# Single-residue swaps in an antibody Fv modelled against a Bacillota DNA-binding protein

## The sequences and the site

The target was a DNA-binding protein from Bacillota, or possibly one domain of it: MFPNIRAEMARNRLTASAMAEKLELNERTLGNKLSGKTEFTWSEVNRIRSIFFPSCSLDYLFEQEKQSTA

The starting binder was an antibody Fv with these heavy and light variable domains: VH: EVQLVESGGGLVQPGGSLRLSCAASGFTFSIYLMHWVRQAPGKGLEWVASIFSLLRTTSYADSVKGRFTISADTSKNTAYLQMNSLRAEDTAVYYCARGTYDEERKTFQPSMGYWGQGTLVTVSS VL: DIQMTQSPSSLSASVGDRVTITCRASQSIGDDLAWYQQKPGSAPSLLIYSATTLHSGVPSRFSGSRSGTDFTLTISSLQPEDFATYYCQQYDGNDIFTFGQGTKVEIK

Folding the sequences together gives this model.
């Protein structure tokens, strides 16, 4: 759903579990937000960038996958 | 130069509807938290609603939930406040405001560093 | 819901006075507090965010501090342009932004 967050997590060897712990979320809740099943709040968006990816812009990190291409 | 210009205020009867606009320029619209704040005559500031248009994430004060809807058109750099089921207590000057970016710390802040001039909404029979 | 209790509701002061205004949060909000100034007929302007950080262009006579859930705005030497109404605002956590009721600073 958010390919650039997934790429940055892989690049930094950051697990969803470790990320959820720092954000004070359970892993299932974070997983639902990362898959797009539930929405991030503004505070969550800001904390994700600030804590884990401070060199990345918000629009890069939270770019959503486009609907299919042929 | 950051600019915010509200429009759409006016006189409306109780139970009526009105849509406010906030035309923005001078910044990347989608990455800032945008706010509506109102001030009744002779009273203090009251936060109404906020939108993060990149993800269309919204929040509302309890006093307006279910009656007001904040939205945005990123292609026009414009935020909107749709106000339905208006009441006399909704009479106020409505301000649009933008969150702040702290250049030294490279952090976004929800605090309202830029404000429009306000637009008056009067709800009266 | 976090409530912000601001005191005093109004005060009178002379140019050159040291002025303090307090704001108390009903629960812990960390440093997630801003101070605003509003002059009659104008939109508010941001003075301080993150409890203590001066917004760009704000004179150094303004300062903010926190002790637990108590926050203070201080004007070290009041100037004629500082006669205004001041508001605190919390922005902790859940994307709800609560203002205090305001403090009017008037000329003595």
């Amino acid at each position: 759903m958010f390919p650039n967050i997934r790429a940055e997590m892989a690049r930094n060897r950051l697990t969803a579990s470790a990320m959820a712990e720092k954000l004070e979320l359970n892993e299932r809740t974070l997983g639902n937000k990362l898959s797009g099943k539930t929405e991030f709040t503004w505070s969550e968006v800001n904390r994700i960038r600030s804590i884990f990816f401070p060199s990345c812009s918000l629009d890069y990190l939270f770019e959503q996958e486009k609907q299919s291409t042929a | 130069e950051v600019q915010l210009v509200e429009s759409g205020g006016g006189l409306v009867q109780p139970g009526g509807s009105l849509r406010l606009s906030c035309a923005a320029s001078g910044f990347t619209f989608s990455i800032y938290l945008m706010h509506w704040v109102r001030q009744a005559p002779g009273k203090g500031l009251e936060w109404v609603a906020s939108i993060f248009s990149l993800l269309r994430t919204t929040s509302y004060a309890d006093s307006v939930k279910g009656r007001f809807t904040i939205s945005a058109d990123t292609s026009k750099n414009t935020a909107y406040l749709q106000m339905n089921s208006l009441r006399a207590e909704d009479t106020a000057v409505y301000y649009c405001a933008r969150g702040t970016y702290d250049e030294e710390r490279k952090t976004f802040q929800p605090s309202m560093g830029y404000w429009g001039q306000g637009t008056l909404v009067t709800v009266s029979s | 819901d976090i409530q912000m209790t601001q005191s005093p509701s109004s005060l009178s002061a002379s140019v050159g006075d040291r002025v303090t205004i307090t704001c108390r949060a009903s629960q812990s909000i960390g440093d997630d507090l801003a101070w605003y100034q509003q002059k009659p007929g104008s939109a508010p302007s941001l003075l301080i965010y993150s409890a203590t950080t001066l917004h760009s262009g704000v004179p150094s006579r303004f300062s903010g501090s926190r002790s637990g859930t108590d926050f203070t705005l201080t004007i070290s030497s009041l100037q004629p342009e500082d006669f205004a109404t001041y508001y605190c605002q919390q922005y902790d956590g859940n994307d709800i932004f609560t203002f205090g009721q305001g403090t009017k600073v008037e000329i003595k």

All structures and outcomes described here were computed, and none was measured. Numbering runs sequentially along each chain. Antibody residues are labelled heavy or light, and all others belong to the target.

The starting Fv sat on a largely helical surface. Heavy L33 and heavy F52 lay against W42, with heavy F52 also reaching V45 and L58. Heavy I31 covered L58 and D59, heavy L54 met D59, and heavy L55 rested on F2 and F62. Heavy T57 lay beside the loop containing F40 and T41. In CDR-H3, the backbones of heavy K106 and heavy F108 hydrogen-bonded to R49 and N46, respectively. Light G93 and light D95 added hydrogen bonds around W42 and S43.

Each variant carried one swap and was compared with the current lead, initially the starting design.

## Light Y91L

With light Y91L, in CDR-L3, the modelled interface improved. Neither the tyrosine nor the leucine made steady contact with the target, so the contacts do not explain the gain. The smaller side chain may have let neighbouring loops settle more favourably. This variant became the current lead.

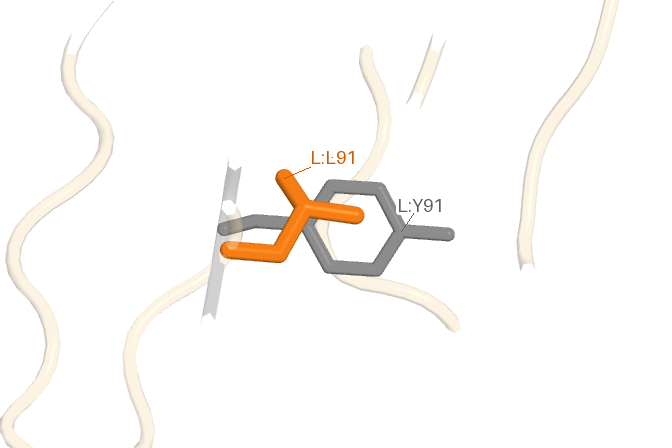
Light Y91L is shown with the old side chain in gray and the new one in orange; target residues, blue in the close-ups, are too distant to appear here. These views use one predicted model apiece and draw its polar contacts as dashes; a bond that most other predictions lack is treated as absent in the text.

## Heavy L55Y

Heavy L55Y, in CDR-H2, caused a large deterioration in the modelled interface. The leucine had nestled against F2, F62 and Q64, whereas the tyrosine variant could not be placed on the target with confidence. Its contacts are therefore unknown, although a longer, rigid side chain with a polar tip may fit poorly beside the two phenylalanines. The leucine was retained.

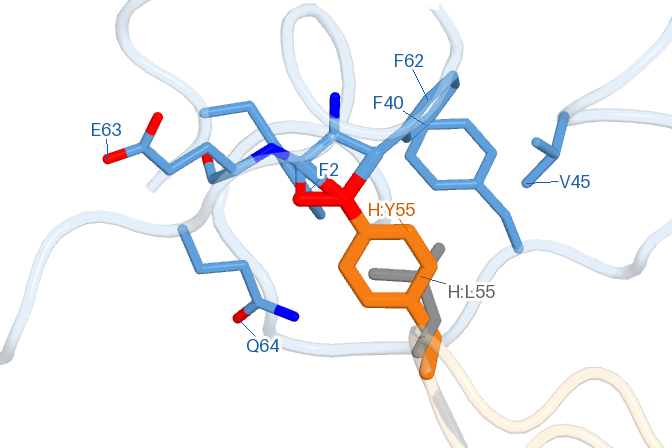
Heavy L55Y is shown with target residues F2, F40, V45, F62, E63 and Q64.

## Heavy I31T

The modelled interface deteriorated with heavy I31T, in CDR-H1. Isoleucine had covered L58 and D59, but threonine only grazed these residues and W42. Heavy F108 also lost its packing against R49. Threonine is branched like isoleucine but smaller and more polar, and probably offered too little nonpolar surface to L58. The swap was dropped.

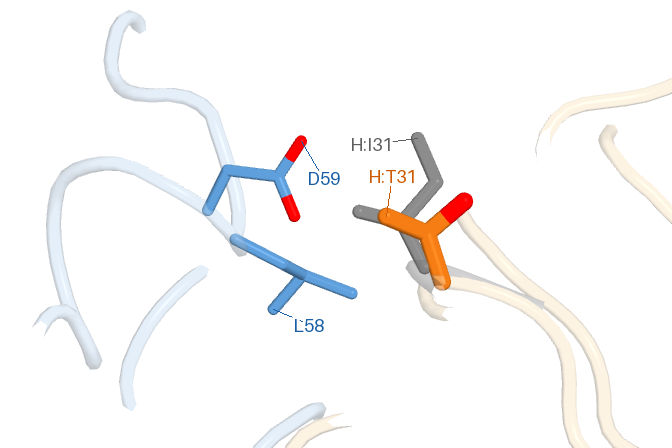
Heavy I31T is shown beside target residues L58 and D59.

## Heavy T57L

Heavy T57L, in CDR-H2, improved the modelled interface. Threonine had hydrogen-bonded to the backbone of F40 and touched T41. Leucine gave up that bond and lay along E39, F40 and T41, and the broader coverage of this loop apparently outweighed the loss. The swap joined light Y91L in the current lead.

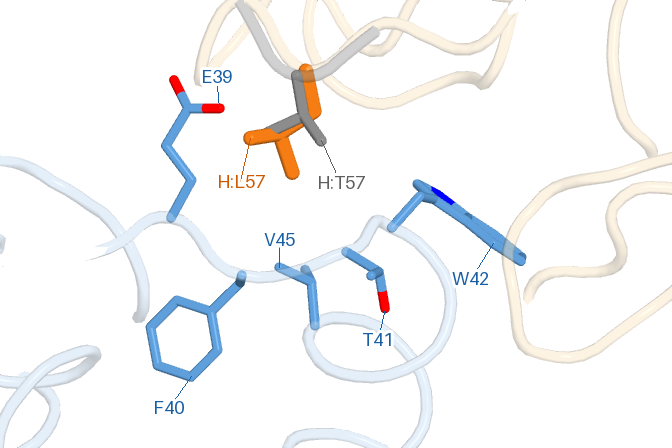
Heavy T57L is shown with target residues E39, F40, T41, W42 and V45.

## Light D92L

When light D92L was introduced into CDR-L3, the modelled interface deteriorated. The aspartate had only brushed S43, and the leucine made no lasting contact, but the surroundings shifted. Light G93 lost its hydrogen bond to S43, light D95 lost its bond to the W42 backbone, and heavy L57 moved from F40 towards W42.

New hydrogen bonds, from heavy Y101 to R49 and from light N94 to the S43 backbone, evidently did not compensate. The aspartate may help to shape its loop, and it was kept.

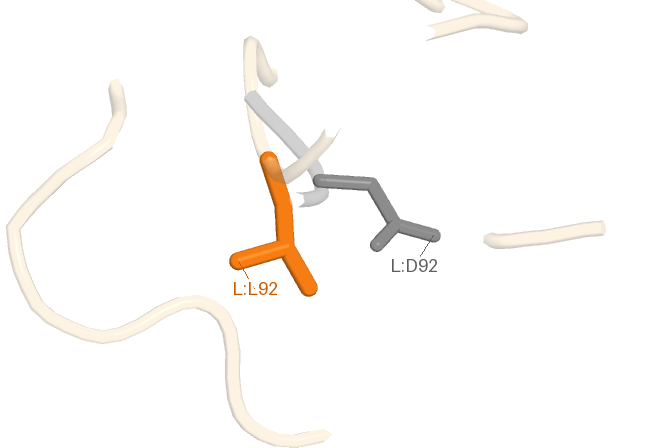
Light D92L is shown with no target residue near enough to be drawn.

## Light G30R

Light G30R, in CDR-L1, left the modelled interface essentially unchanged. Glycine had made no steady contact. Arginine formed a salt bridge with E24 but also came close to the positively charged R47, so attraction and repulsion may have cancelled. The swap was not carried forward.

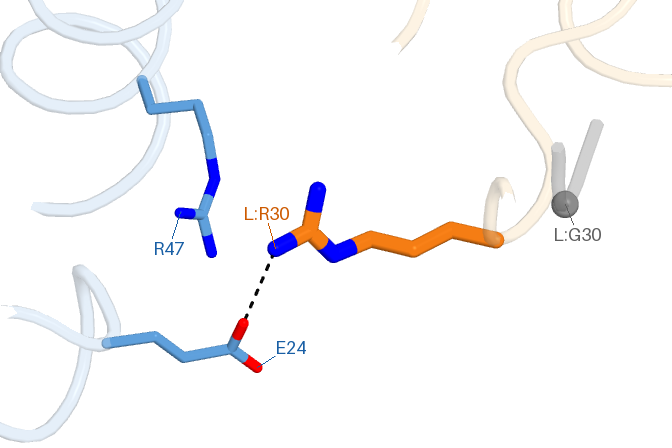
Light G30R is shown with target residues E24 and R47.

## Light D95L

Deterioration of the modelled interface followed light D95L, in CDR-L3. The aspartate had packed against T41 and W42 and hydrogen-bonded to the backbones of W42 and S43, as well as to the S43 side chain. Leucine, which has no polar side-chain atoms, kept only the packing on W42.

Elsewhere, heavy F52 left L58, heavy L57 left F40 for W42, light G93 lost its bond to S43, and heavy L54 gained F62. The missing hydrogen bonds were the likeliest cause of the decline, and the current lead kept its aspartate.

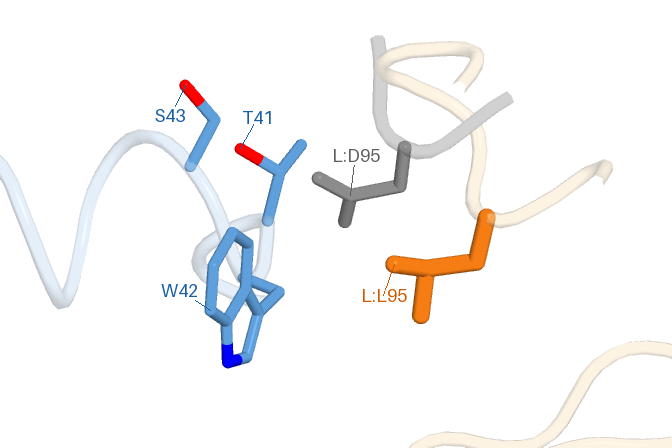
Light D95L is shown with target residues T41, W42 and S43.

## Heavy L54I

Under heavy L54I, in CDR-H2, the modelled interface deteriorated. Isoleucine preserved the leucine's contacts with L58 and D59 and even added F62, so lost contacts cannot account for the result. Branching closer to the backbone may have strained the loop. The swap was set aside.

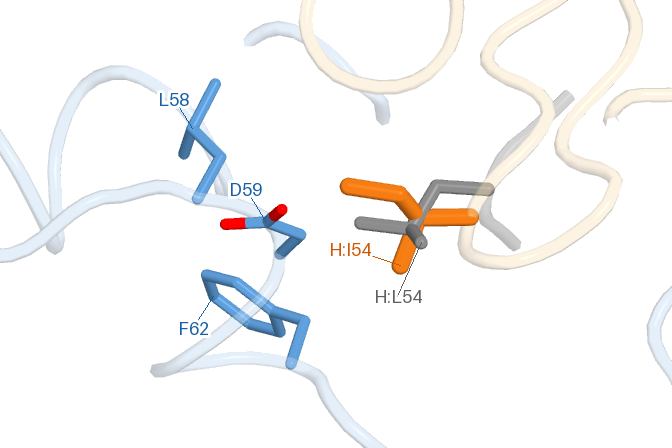
Heavy L54I is shown with target residues L58, D59 and F62.

## Heavy L55K

The modelled interface deteriorated sharply with heavy L55K. Lysine still lay against F62 and hydrogen-bonded to its backbone, but the leucine's contacts with F2 and Q64 disappeared, as did the bond from light G93 to S43. Together with the tyrosine result, this suggested that the position suits a compact, nonpolar side chain. The current lead was unchanged.

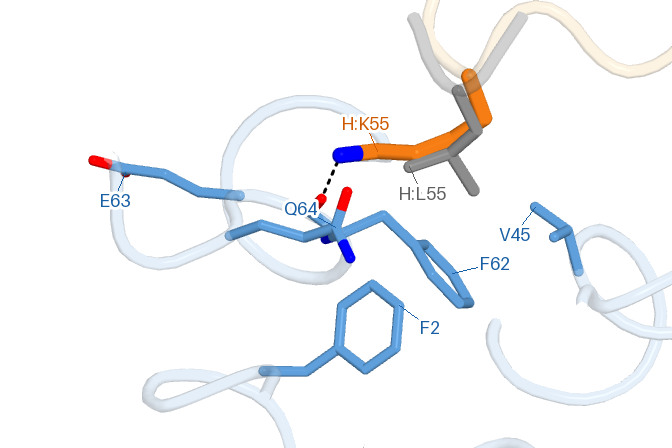
Heavy L55K is shown with target residues F2, V45, F62, E63 and Q64.

## Heavy F52L

Heavy F52L, in CDR-H2, made the modelled interface deteriorate. The phenylalanine ring had spanned W42, V45 and L58, whereas leucine reached only W42. Heavy L55 picked up V45, but this did not make good the loss. The breadth of the ring seemed necessary to cover this hydrophobic patch, and phenylalanine stayed.

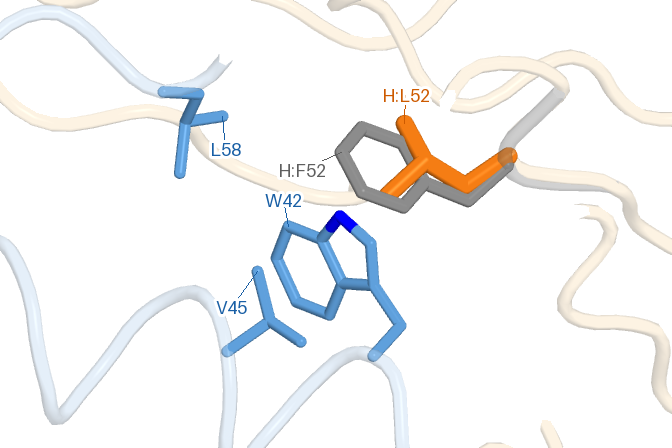
Heavy F52L is shown with target residues W42, V45 and L58.

## Heavy L57F

With heavy L57F, the modelled interface deteriorated markedly. Leucine had lain along E39, F40 and T41, but phenylalanine held no steady contact with the target, and heavy F52 lost L58. The ring was probably too bulky or rigid to follow the loop, and may have disturbed the neighbouring packing. The variant was discarded.

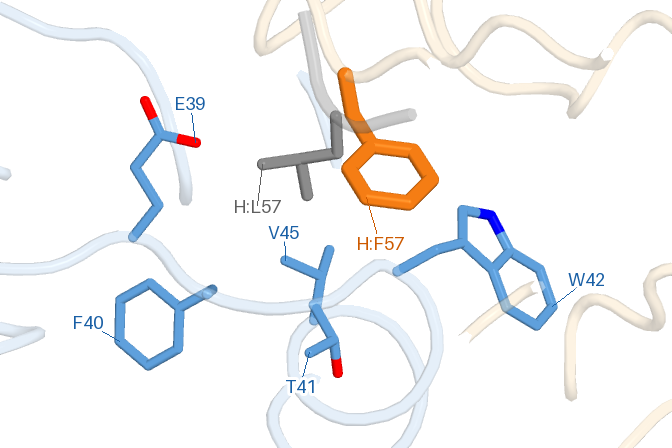
Heavy L57F is shown with target residues E39, F40, T41, W42 and V45.

## Heavy G113D

The modelled interface improved with heavy G113D, at the base of CDR-H3. Neither residue made steady contact with the target. However, light L91 now packed against W42, while light G93 lost its hydrogen bond to S43.

Aspartate is common at this position in antibodies and often supports the base of the loop, so an indirect effect on loop shape is plausible, though unproven. The swap entered the current lead alongside light Y91L and heavy T57L.

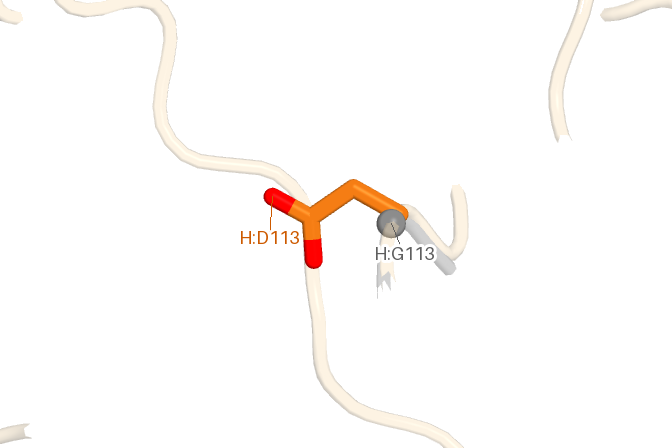
Heavy G113D is shown with no target residue within drawing distance.

## Heavy L57S

Heavy L57S brought a steep deterioration of the modelled interface. In the current lead, leucine rested on E39 and F40. Serine merely skimmed F40, T41 and W42, and light D95 lost its packing against T41. Serine was probably too small to cover the loop, and it did not restore the hydrogen bond that threonine had made. Leucine remained in place.

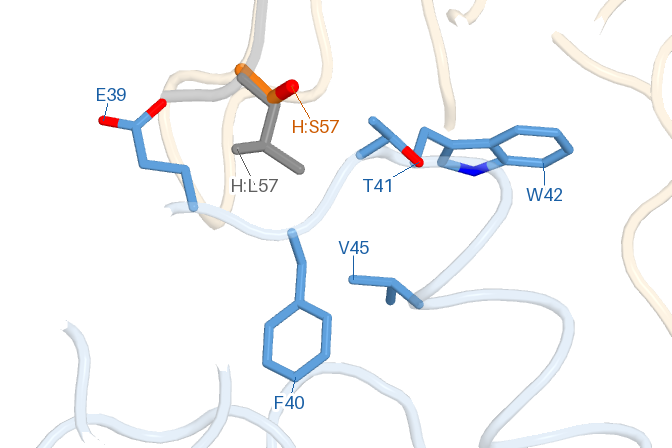
Heavy L57S is shown with target residues E39, F40, T41, W42 and V45.

## Light D95M

On introducing light D95M, the modelled interface deteriorated. Like leucine before it, methionine touched only W42, giving up the aspartate's hydrogen bonds and its contact with T41. Heavy F52 again lost L58, and light L91 lost W42. That a flexible hydrophobic residue also fell short supported the inference that this site needs a good hydrogen-bond acceptor. The swap was not kept.

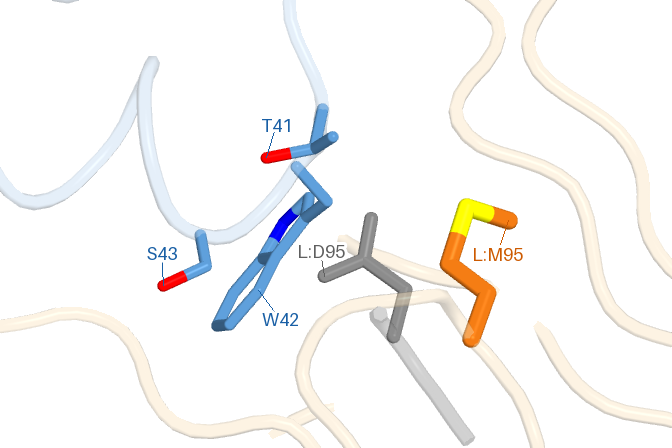
Light D95M is shown with target residues T41, W42 and S43.

## Heavy L57F in the presence of heavy D113

Heavy L57F, now made in the lead carrying heavy G113D, caused the modelled interface to deteriorate severely. This time the ring reached T41 and W42, but it abandoned the leucine's partners, E39 and F40. Light D95 shifted its packing from T41 and W42 to S43, and heavy F52 once more lost L58. Phenylalanine thus appeared to disrupt its neighbours in both backgrounds, and the current lead stood.

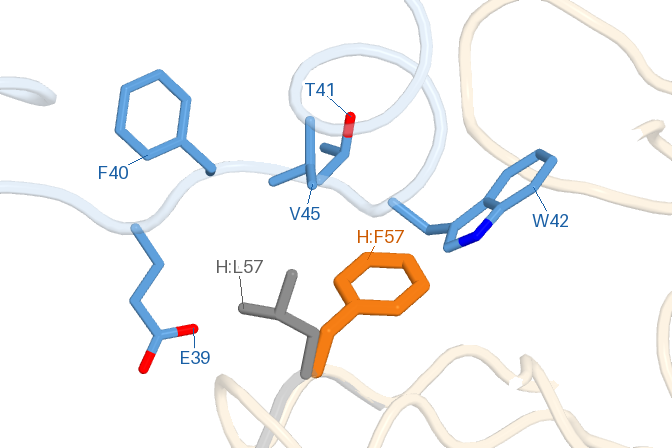
Heavy L57F, in the heavy D113 background, is shown with target residues E39, F40, T41, W42 and V45.

## The final design

The best design combined light Y91L, heavy T57L and heavy G113D: VH: EVQLVESGGGLVQPGGSLRLSCAASGFTFSIYLMHWVRQAPGKGLEWVASIFSLLRLTSYADSVKGRFTISADTSKNTAYLQMNSLRAEDTAVYYCARGTYDEERKTFQPSMDYWGQGTLVTVSS VL: DIQMTQSPSSLSASVGDRVTITCRASQSIGDDLAWYQQKPGSAPSLLIYSATTLHSGVPSRFSGSRSGTDFTLTISSLQPEDFATYYCQQLDGNDIFTFGQGTKVEIK

Its modelled interface was greatly improved over the start and was predicted with confidence. W42 lay at the centre, surrounded by heavy L33, heavy F52, heavy P110, light L91 and light D95. Whether the design really binds remains unknown.

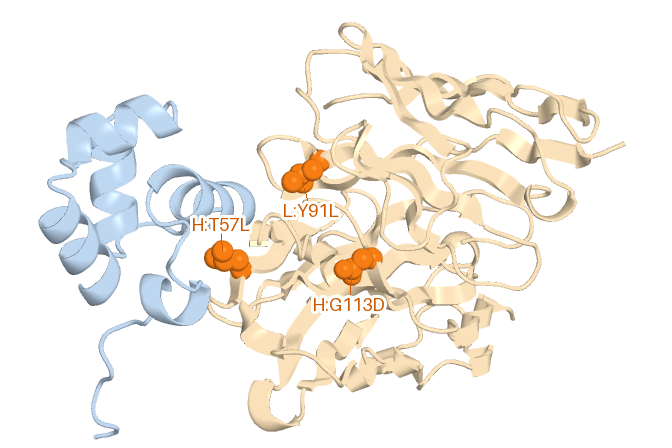
The final complex is shown with the target in pale blue, the binder in pale orange and the side chains that differ from the start as orange spheres.

## What the target wants from a binder

The predictions favor closely fitted hydrophobic side chains over W42, V45, L58 and F62. These were a phenylalanine ring at heavy 52, isoleucine at heavy 31, and leucine at heavy 54 and heavy 55. Against the E39–T41 loop, heavy 57 did best with a medium-sized aliphatic residue, leucine. On the polar side, the models favor aspartate at light 95 for hydrogen bonds to W42 and S43. The CDR-H3 backbone bonds to N46 and R49 persisted in the final design, though no swap tested them directly. Leucine at light 91 and aspartate at heavy 113 also helped, probably in part through loop shape.

The predictions most strongly disfavor tyrosine or lysine at heavy 55 and phenylalanine or serine at heavy 57. They also argue against shrinking heavy 31 or heavy 52, placing isoleucine at heavy 54, or replacing the aspartates at light 92 and light 95 with hydrophobic residues. A positive charge between E24 and R47 offered no predicted benefit.